Edits to a minibinder against a bacterial ferredoxin

The target is a bacterial ferredoxin, a member of the iron-sulfur family of electron carriers. The binding site is one face of a helix, together with the loop and strand that follow it.

Target sequence: MPDAVSLDLRQAQRSKAEAIGVPATRRHIFLCCDQARPKCCDRDRSIAAWDYLKARLLALGLADQGGVARTKANCLRICAGGPIALVYPEGVWYGACDPPVLEQIIQQHLIGGQVVHAHAIAVQPLTGSDAQCTV

Starting binder, 93 residues: GNFFNDYLSEDLRKVLEKEGLSEEDAKKAFADMIDIYFEYGYPADSEENREKFAKELIKLFKKYLGKEELSKEGEEELGKILAKFIKKVKESD

Backbone model:
């Protein structure tokens, strides 16, 4: 059984998860950006893309309780033609994710549920339904 | 429901409703202002980019309000709201 300190930490973690909208998440976008050693694209360009994504998700009401989670990733291991984005649950990997491409991903994929094929590198949904994951 | 975070929704609504927009149109106008900011204002380290930003804002106001410009008070308040929004965007990941 958790002690009082461990329980307090878990409650704080759950409150933060609620605040950033974890239970309401329908899609999750990861953006390779702000790398300490830039490989997918230059650092300033990737920071601009990340700031754009954050601003647009907030302005469109998609952030937090709006169903779209976001994560700043140091590397997604595709180290060319960035910024690189990855969207789940569809498992779509996108290249050249500057603001114009990000806006297409937001409107067509994150809102509309449609893969933006012109910028897709790969499509590979995860197969977690074949494995029972117990907590 | 309100899709903006709470610190922007009341301030934005007040200013844009004073200028004649519905709440729905105000949300759309603000989203368009963000697009204009990232195209022209985000790299606004020059007089050229500030001029482009101002020109695009005039087009935006005409689109939503049928006006060439907002009141001077409305313009000042929208500028403050946009600055607060961009500051918040840059402060968190």
């Amino acid at each position: 059984m958790p002690d009082a300190v461990s329980l307090d930490l878990r409650q704080a973690q759950r409150s933060k998860a609620e605040a950033i909208g974890v239970p309401a998440t329908r899609r999750h976008i990861f953006l390779c950006c702000d790398q300490a050693r830039p490989k997918c694209c230059d650092r300033d360009r990737s920071i601009a893309a990340w700031d754009y994504l954050k601003a647009r998700l907030l302005a469109l009401g998609l952030a937090d309780q709006g169903g779209v989670a976001r994560t700043k990733a140091n590397c997604l291991r595709i180290c060319a033609g960035g910024p690189i984005a990855l969207v789940y649950p569809e498992g779509v990997w996108y290249g050249a994710c500057d603001p114009p491409v990000l806006e297409q991903i937001i409107q067509q994929h994150l809102i509309g549920g449609q893969v933006v094929h012109a910028h897709a590198i790969a499509v590979q949904p995860l197969t977690g339904s074949d494995a029972q994951c117990t907590v | 429901g309100n899709f903006f975070n709470d610190y922007l929704s009341e301030d934005l609504r007040k200013v844009l409703e004073k200028e004649g927009l519905s709440e729905e149109d105000a949300k759309k106008a603000f989203a368009d202002m963000i697009d204009i900011y990232f195209e022209y204002g985000y790299p606004a380290d020059s007089e050229e980019n500030r001029e482009k930003f101002a020109k695009e804002l005039i087009k935006l106001f005409k689109k939503y309000l049928g006006k060439e410009e907002l009141s001077k008070e409305g313009e000042e308040e929208l500028g403050k709201i946009l600055a607060k929004f961009i500051k918040k965007v840059k402060e968190s990941d």

All structures and outcomes here are computed, not measured, by predicting each complex and scoring its interface. At the start, binder F38, F85 and V89 surround target A55 in the middle of the helix face. Around them, binder D35 pairs with target R56, binder K90 with target D51, and the binder's last residue, D93, with target K54 and K72. Each design is made from the parent, meaning the best design so far, and all edits are to the binder.

1. F3W/Y42K/K90L. Near the N-terminus, F3 rests on target G61. Loop residue Y42 lies against target A48 and D51 and hydrogen-bonds to the latter, which also forms a salt bridge with K90 of helix 4. Predicted affinity falls sharply. The binder cannot be placed reliably, so its new contacts are unknown, but removing two partners of target D51 is a plausible cause.

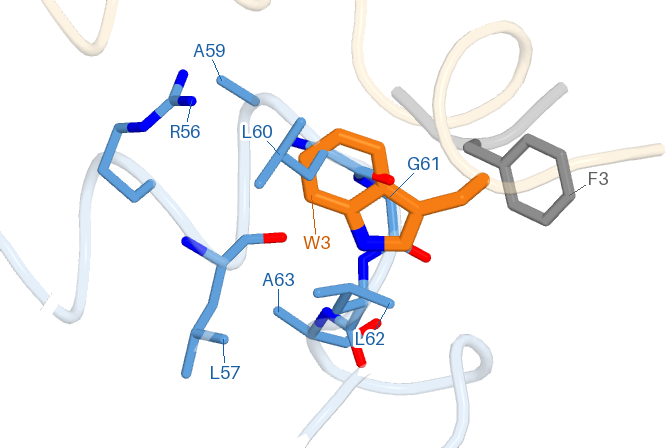
F3W overlaid on the parent's pose near target L60 and G61, with the old side chain gray, the new one orange and target residues blue. The close-ups each come from a single predicted structure, whose polar contacts are dashed; the discussion ignores those that don't recur across predictions.

2. F85I/S92W/D93Y. F85 of helix 4 covers target A55, L58 and A59. In the tail, S92 makes a backbone hydrogen bond with target K54, and D93 engages target W50, K54, R70 and K72. The design is far inferior by the score and has no dependable pose. Tyrosine cannot replace the aspartate's salt bridges, though the other edits may also contribute.

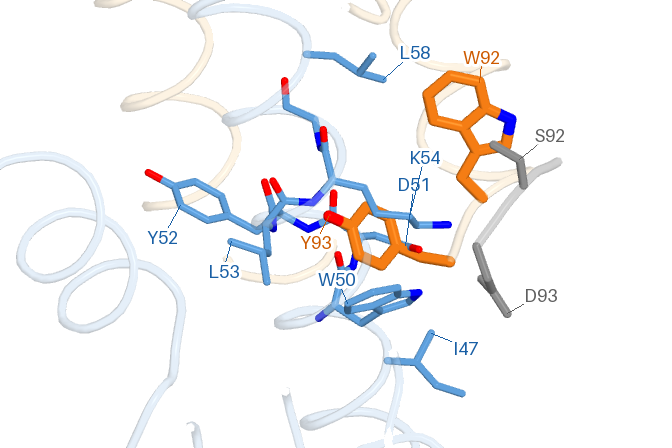
D93Y and S92W overlaid on the parent's pose, beside target W50 and K54.

3. N5A/S9H. Loop residue N5 grazes target L58, while S9 of helix 1 has no lasting contact. Predicted affinity falls, and the binding mode becomes uncertain. Such sparse contacts do not explain the loss.

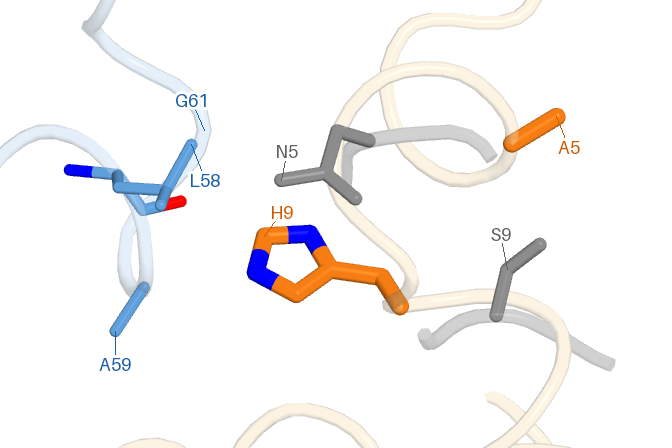
S9H and N5A with target L58, A59 and G61.

4. F38E/Y42L. F38 of helix 2 sits against target D51, Y52 and A55, and Y42 hydrogen-bonds to D51. By the score, the result is much inferior. No reliable complex emerges, possibly because both rings are lost and a carboxylate arrives beside the acidic D51.

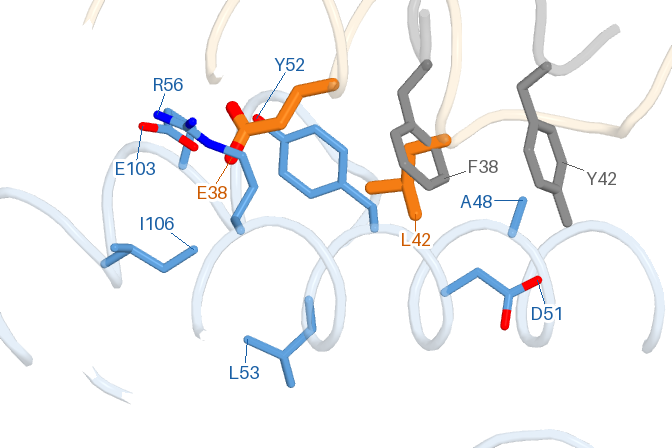
F38E and Y42L overlaid on the parent's pose, near target D51, Y52 and R56.

5. D35E/F38L/K90A. D35 of helix 2 pairs with target R56 but lies close to target E103. F38 covers the helix face, and K90 pairs with target D51. Predicted affinity drops, leaving the pose in doubt. A smaller side chain at 38 and a missing charge at 90 could each be responsible.

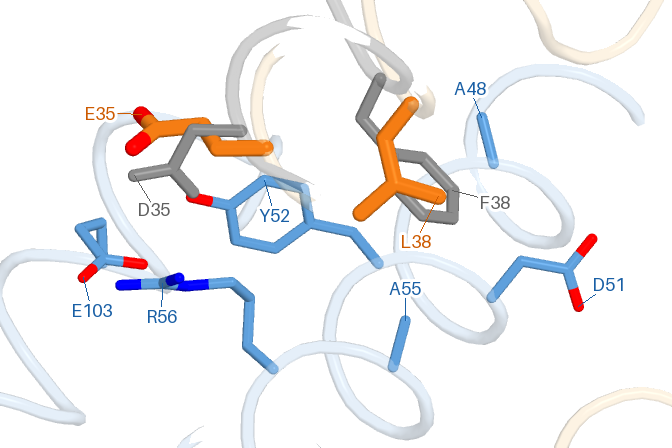
F38L and D35E with target Y52, R56 and E103.

6. Y7K/Y42F. Loop residue Y7 has no stable partner, whereas Y42 touches target A48 and D51. This design is inferior by the score, and its placement is unresolved. Phenylalanine lacks the hydroxyl for bonding to D51, but that effect cannot be separated from the new lysine's.

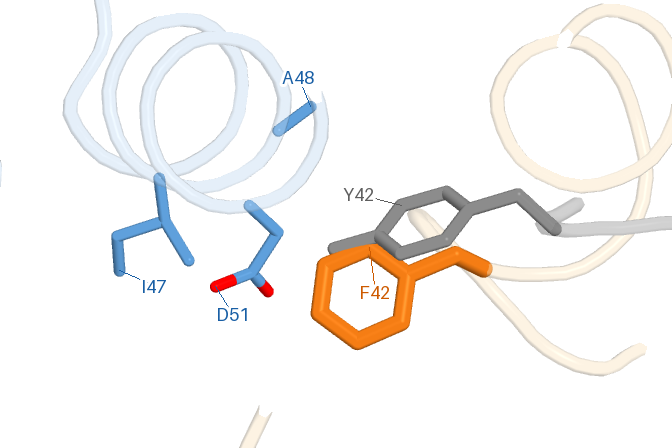
Y42F with target I47, A48 and D51.

7. F4Y/F38W/V89I. Loop residue F4 brushes target A59. F38 and V89 of helix 4 both contact target D51 and A55, and V89 also meets target K54. Predicted affinity declines, with no trustworthy pose. All three side chains grow, so crowding against the target helix is one possibility.

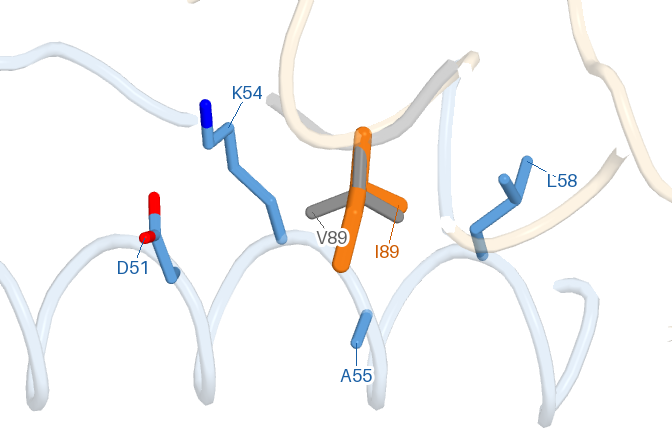
V89I with target D51, K54, A55 and L58.

8. F30R/Y42F/I86M. F30 of helix 2 and I86 of helix 4 make no consistent target contact, while Y42 hydrogen-bonds to target D51. Predicted affinity rises greatly, and this design becomes the parent. The binder shifts so that F42 lies on target D51, Y52 and A55. F38 gains target R56 and A59, and both F38 and V89 leave D51. The rings may now fit the helix's nonpolar surface better. R30 and M86 still lack steady contacts, yet Y42F also appeared in the inferior design 6, so no single edit can be credited.

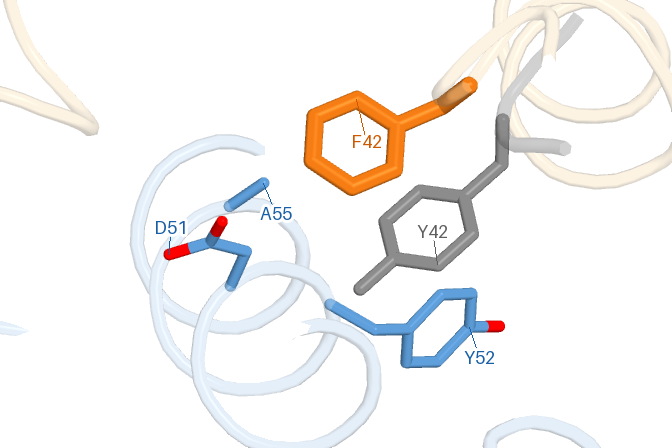
Y42F with target D51, Y52 and A55, the earlier binder overlaid on the new pose.

9. F38Q/F42M/K88E/D93E. F38 and F42 share target Y52 and A55, K88 of helix 4 leans on target L58, and D93 holds target W50, K54 and K72. The design is markedly inferior by the score and cannot be positioned with confidence. Losing both aromatic rings is a likely contributor.

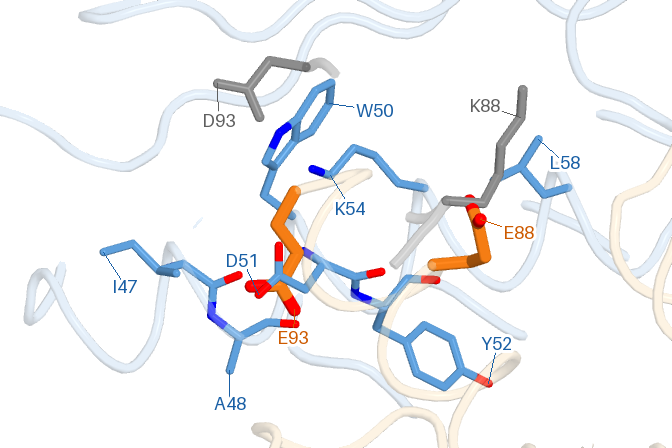
D93E and K88E overlaid on the parent's pose, near target W50, K54 and L58.

10. F4I/D6R. In the N-terminal loop, F4 only skims target L60, and D6 has no regular contact. The design is superior by the score, and both edits are carried forward. R6 now lies against L60, while I4 has no steady partner. Arginine's long aliphatic stem may reach a leucine that aspartate cannot, although the edits are not tested apart.

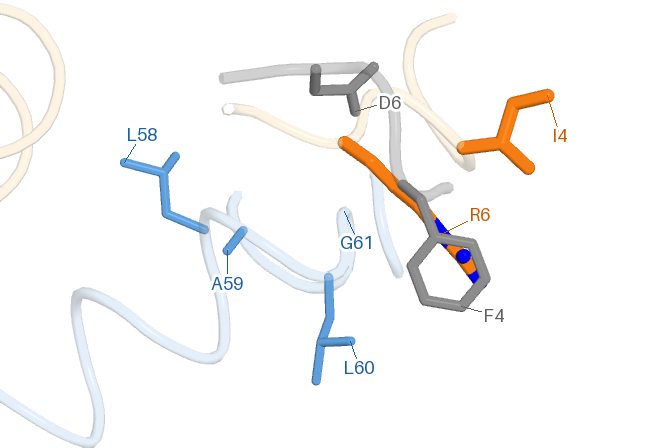
D6R and F4I with target A59, L60 and G61.

11. F3P/R6K/A31K/K88R. F3 grazes target Q65, R6 and K88 rest on target L60 and L58 respectively, and A31 of helix 2 has no persistent contact. Predicted affinity falls. R88 forms a salt bridge with target D64, but P3, K6 and K31 make no stable contacts. The new ion pair apparently does not offset the lost packing.

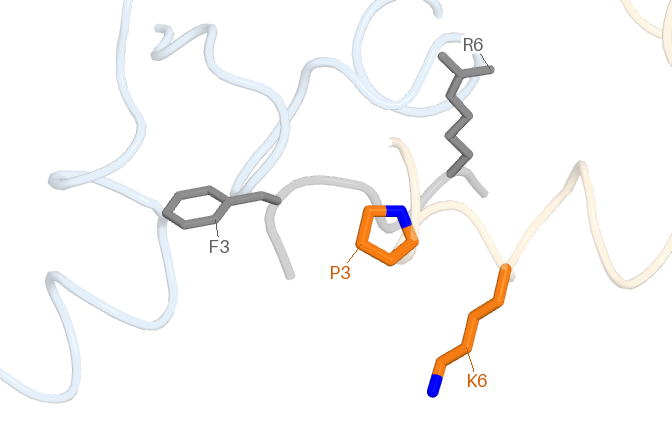
R6K and F3P, with the earlier binder overlaid on the new pose.

12. Y7F/I34K/F38G/K88M. Y7 and K88 both contact target L58, I34 of helix 2 lightly touches target R56, and F38 spans target Y52, A55, R56 and A59. A steep fall in predicted affinity follows, without a credible pose. Glycine at 38 probably leaves a gap in the interface and may weaken helix 2.

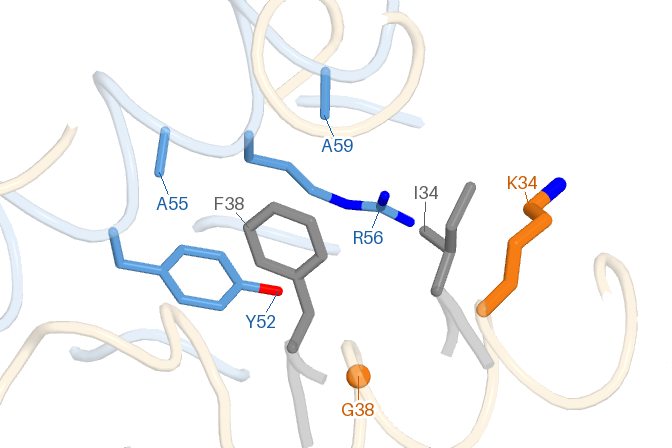
F38G and I34K overlaid on the parent's pose, with target Y52, A55, R56 and A59.

13. F3Q/Y7H/K88R. F3 is in marginal contact with target Q65, and Y7 and K88 lie against target L58. The score places this design below the parent. R88 keeps L58, but Q3 and H7 have no lasting contacts, and R6 loses target L60. A looser N-terminal loop is the likely cost.

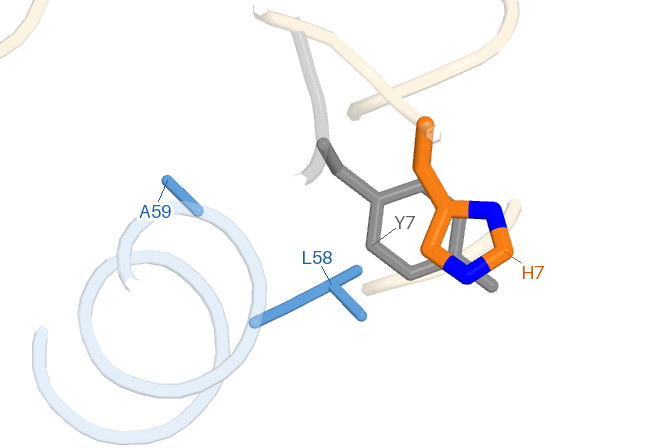
Y7H with target L58 and A59.

14. F3P/E10D/D25N. F3 brushes target Q65, while E10 of helix 1 and D25 of helix 2 have no steady partners. Predicted affinity falls a long way, and the pose is undetermined. The contacts offer no explanation for so large a change.

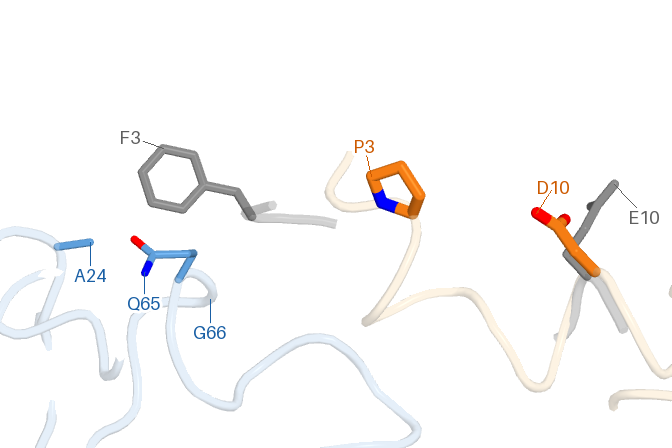
F3P and E10D overlaid on the parent's pose, near target A24, Q65 and G66.

15. R6G/F42I/K90Q. R6 contacts target L60, F42 covers target D51, Y52 and A55, and K90 pairs with D51. The design proves inferior by the score. G6 only skims target residues 58 to 61, I42 retains Y52 alone, and Q90 just reaches target D51 and K54. Thinner packing and the lost salt bridge could both matter.

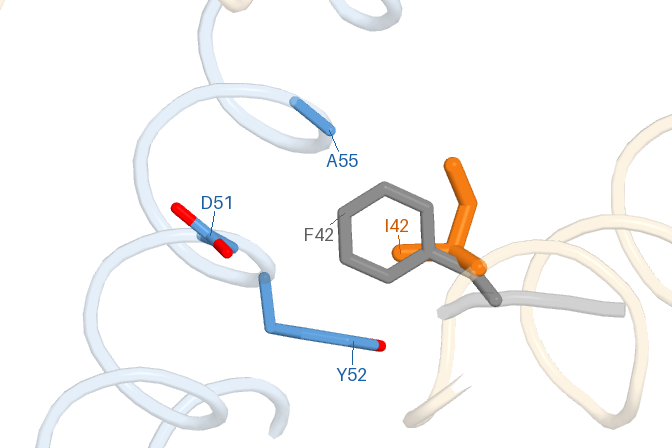
F42I with target D51, Y52 and A55.

16. S9H/E17V/A31K/K67R. S9 and E17 lie in helix 1, A31 in helix 2 and K67 in a loop, and none touches the target consistently. Predicted affinity rises, making this the parent. H9 hydrogen-bonds to the backbone of target A59, while the other new residues make no stable contacts. R6 loses target L60, and F85 loses A59. The new bond plausibly helps, but S9H was also in the inferior design 3, so any benefit may depend on the pose or accompanying edits.

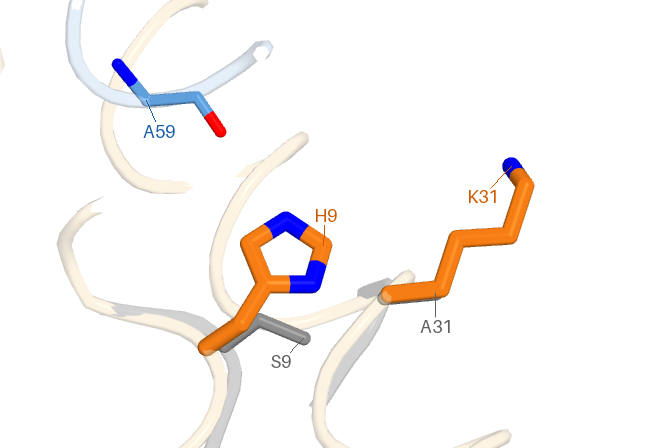
S9H and A31K with target A59.

17. N5A/Y64F/E76K. N5 lightly touches target L58 and G61, whereas Y64 of helix 3 and E76 of helix 4 lack regular contacts. The design is far inferior by the score, with no reliable placement. Contacts do not account for this, although both designs containing N5A lose ground.

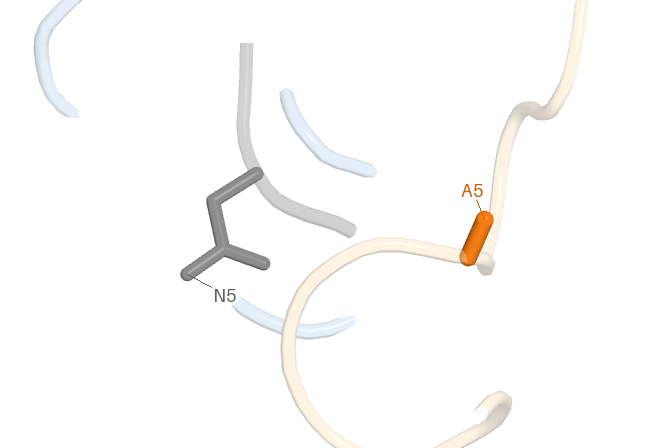
N5A overlaid on the parent's pose.

18. F3Y/H9A/K88R/S92T. F3 grazes target Q65, H9 bonds to target A59, K88 leans on target L58, and S92 has a backbone hydrogen bond with target K54. Predicted affinity drops substantially. R88 and T92 preserve the old contacts, T92 adds a hydrogen bond to target R70, and F85 regains A59. However, Y3 and A9 have no steady partners, and R6 loses its contact with target G61. The N-terminal losses, including the histidine's bond, seem to outweigh the gains.

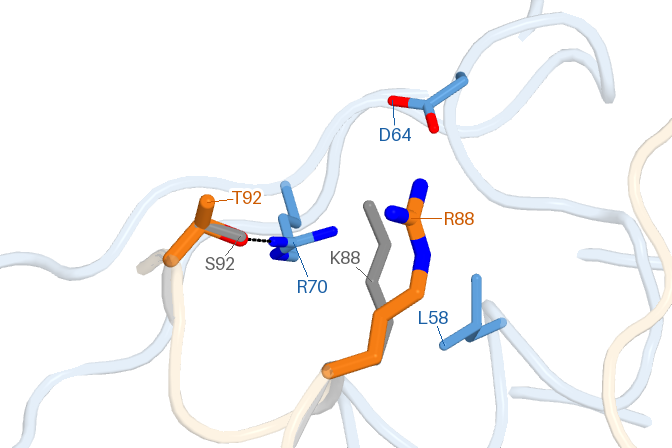
S92T and K88R with target L58, D64 and R70.

19. N2V/N5D/F42W/M86W. Loop residue N2 and helix residue M86 have no stable contacts, N5 skims target L58 and G61, and F42 sits on target D51, Y52 and A55. By the score, the design is greatly inferior, and its pose is uncertain. Tryptophan may be too bulky at 42, though the other edits cannot be excluded as causes.

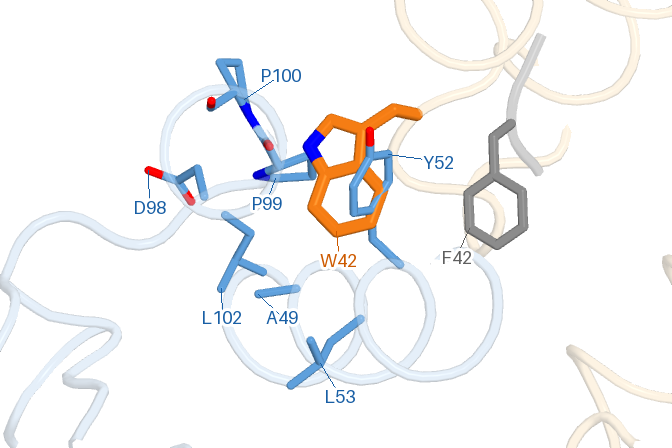
F42W overlaid on the parent's pose, near target A49, Y52, L53 and P99.

The best design overall is design 16, which carries F4I/D6R/S9H/E17V/F30R/A31K/Y42F/K67R/I86M. It is far superior to the start by the score, and its interface is predicted with confidence.

Final sequence: GNFINRYLHEDLRKVLVKEGLSEEDAKKARKDMIDIYFEYGFPADSEENREKFAKELIKLFKKYLGREELSKEGEEELGKILAKFMKKVKESD

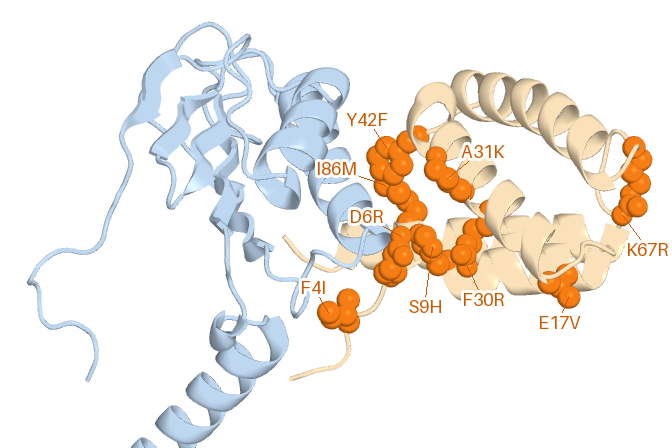
The whole final complex, with the target pale blue, the binder pale orange and side chains that differ from the start as orange spheres.

The predictions favor a binder that covers the target helix around A55 with nonpolar side chains. Phenylalanines at binder positions 38 and 42 lie over target Y52 and A55, where the small alanine leaves room for flat rings. Binder F85 and V89 extend this patch toward target L58 and K54, and K88 also rests on L58. At the edge, the favored charges are complementary: binder K90 faces target D51, and binder D93 pairs with target K54 and K72 while hydrogen-bonding to W50. Near the binder's N-terminus, Y7 holds target L58 through packing and a backbone hydrogen bond, H9 bonds to the backbone of target A59, and I4 and R6 finish against target G61.

The predictions disfavor designs that swap either central phenylalanine for a smaller, polar or bulkier residue, remove the charge at 90 or 93, or loosen the N-terminal contacts. Because every design combines several edits, these preferences are inferred from patterns and are not established for any position alone.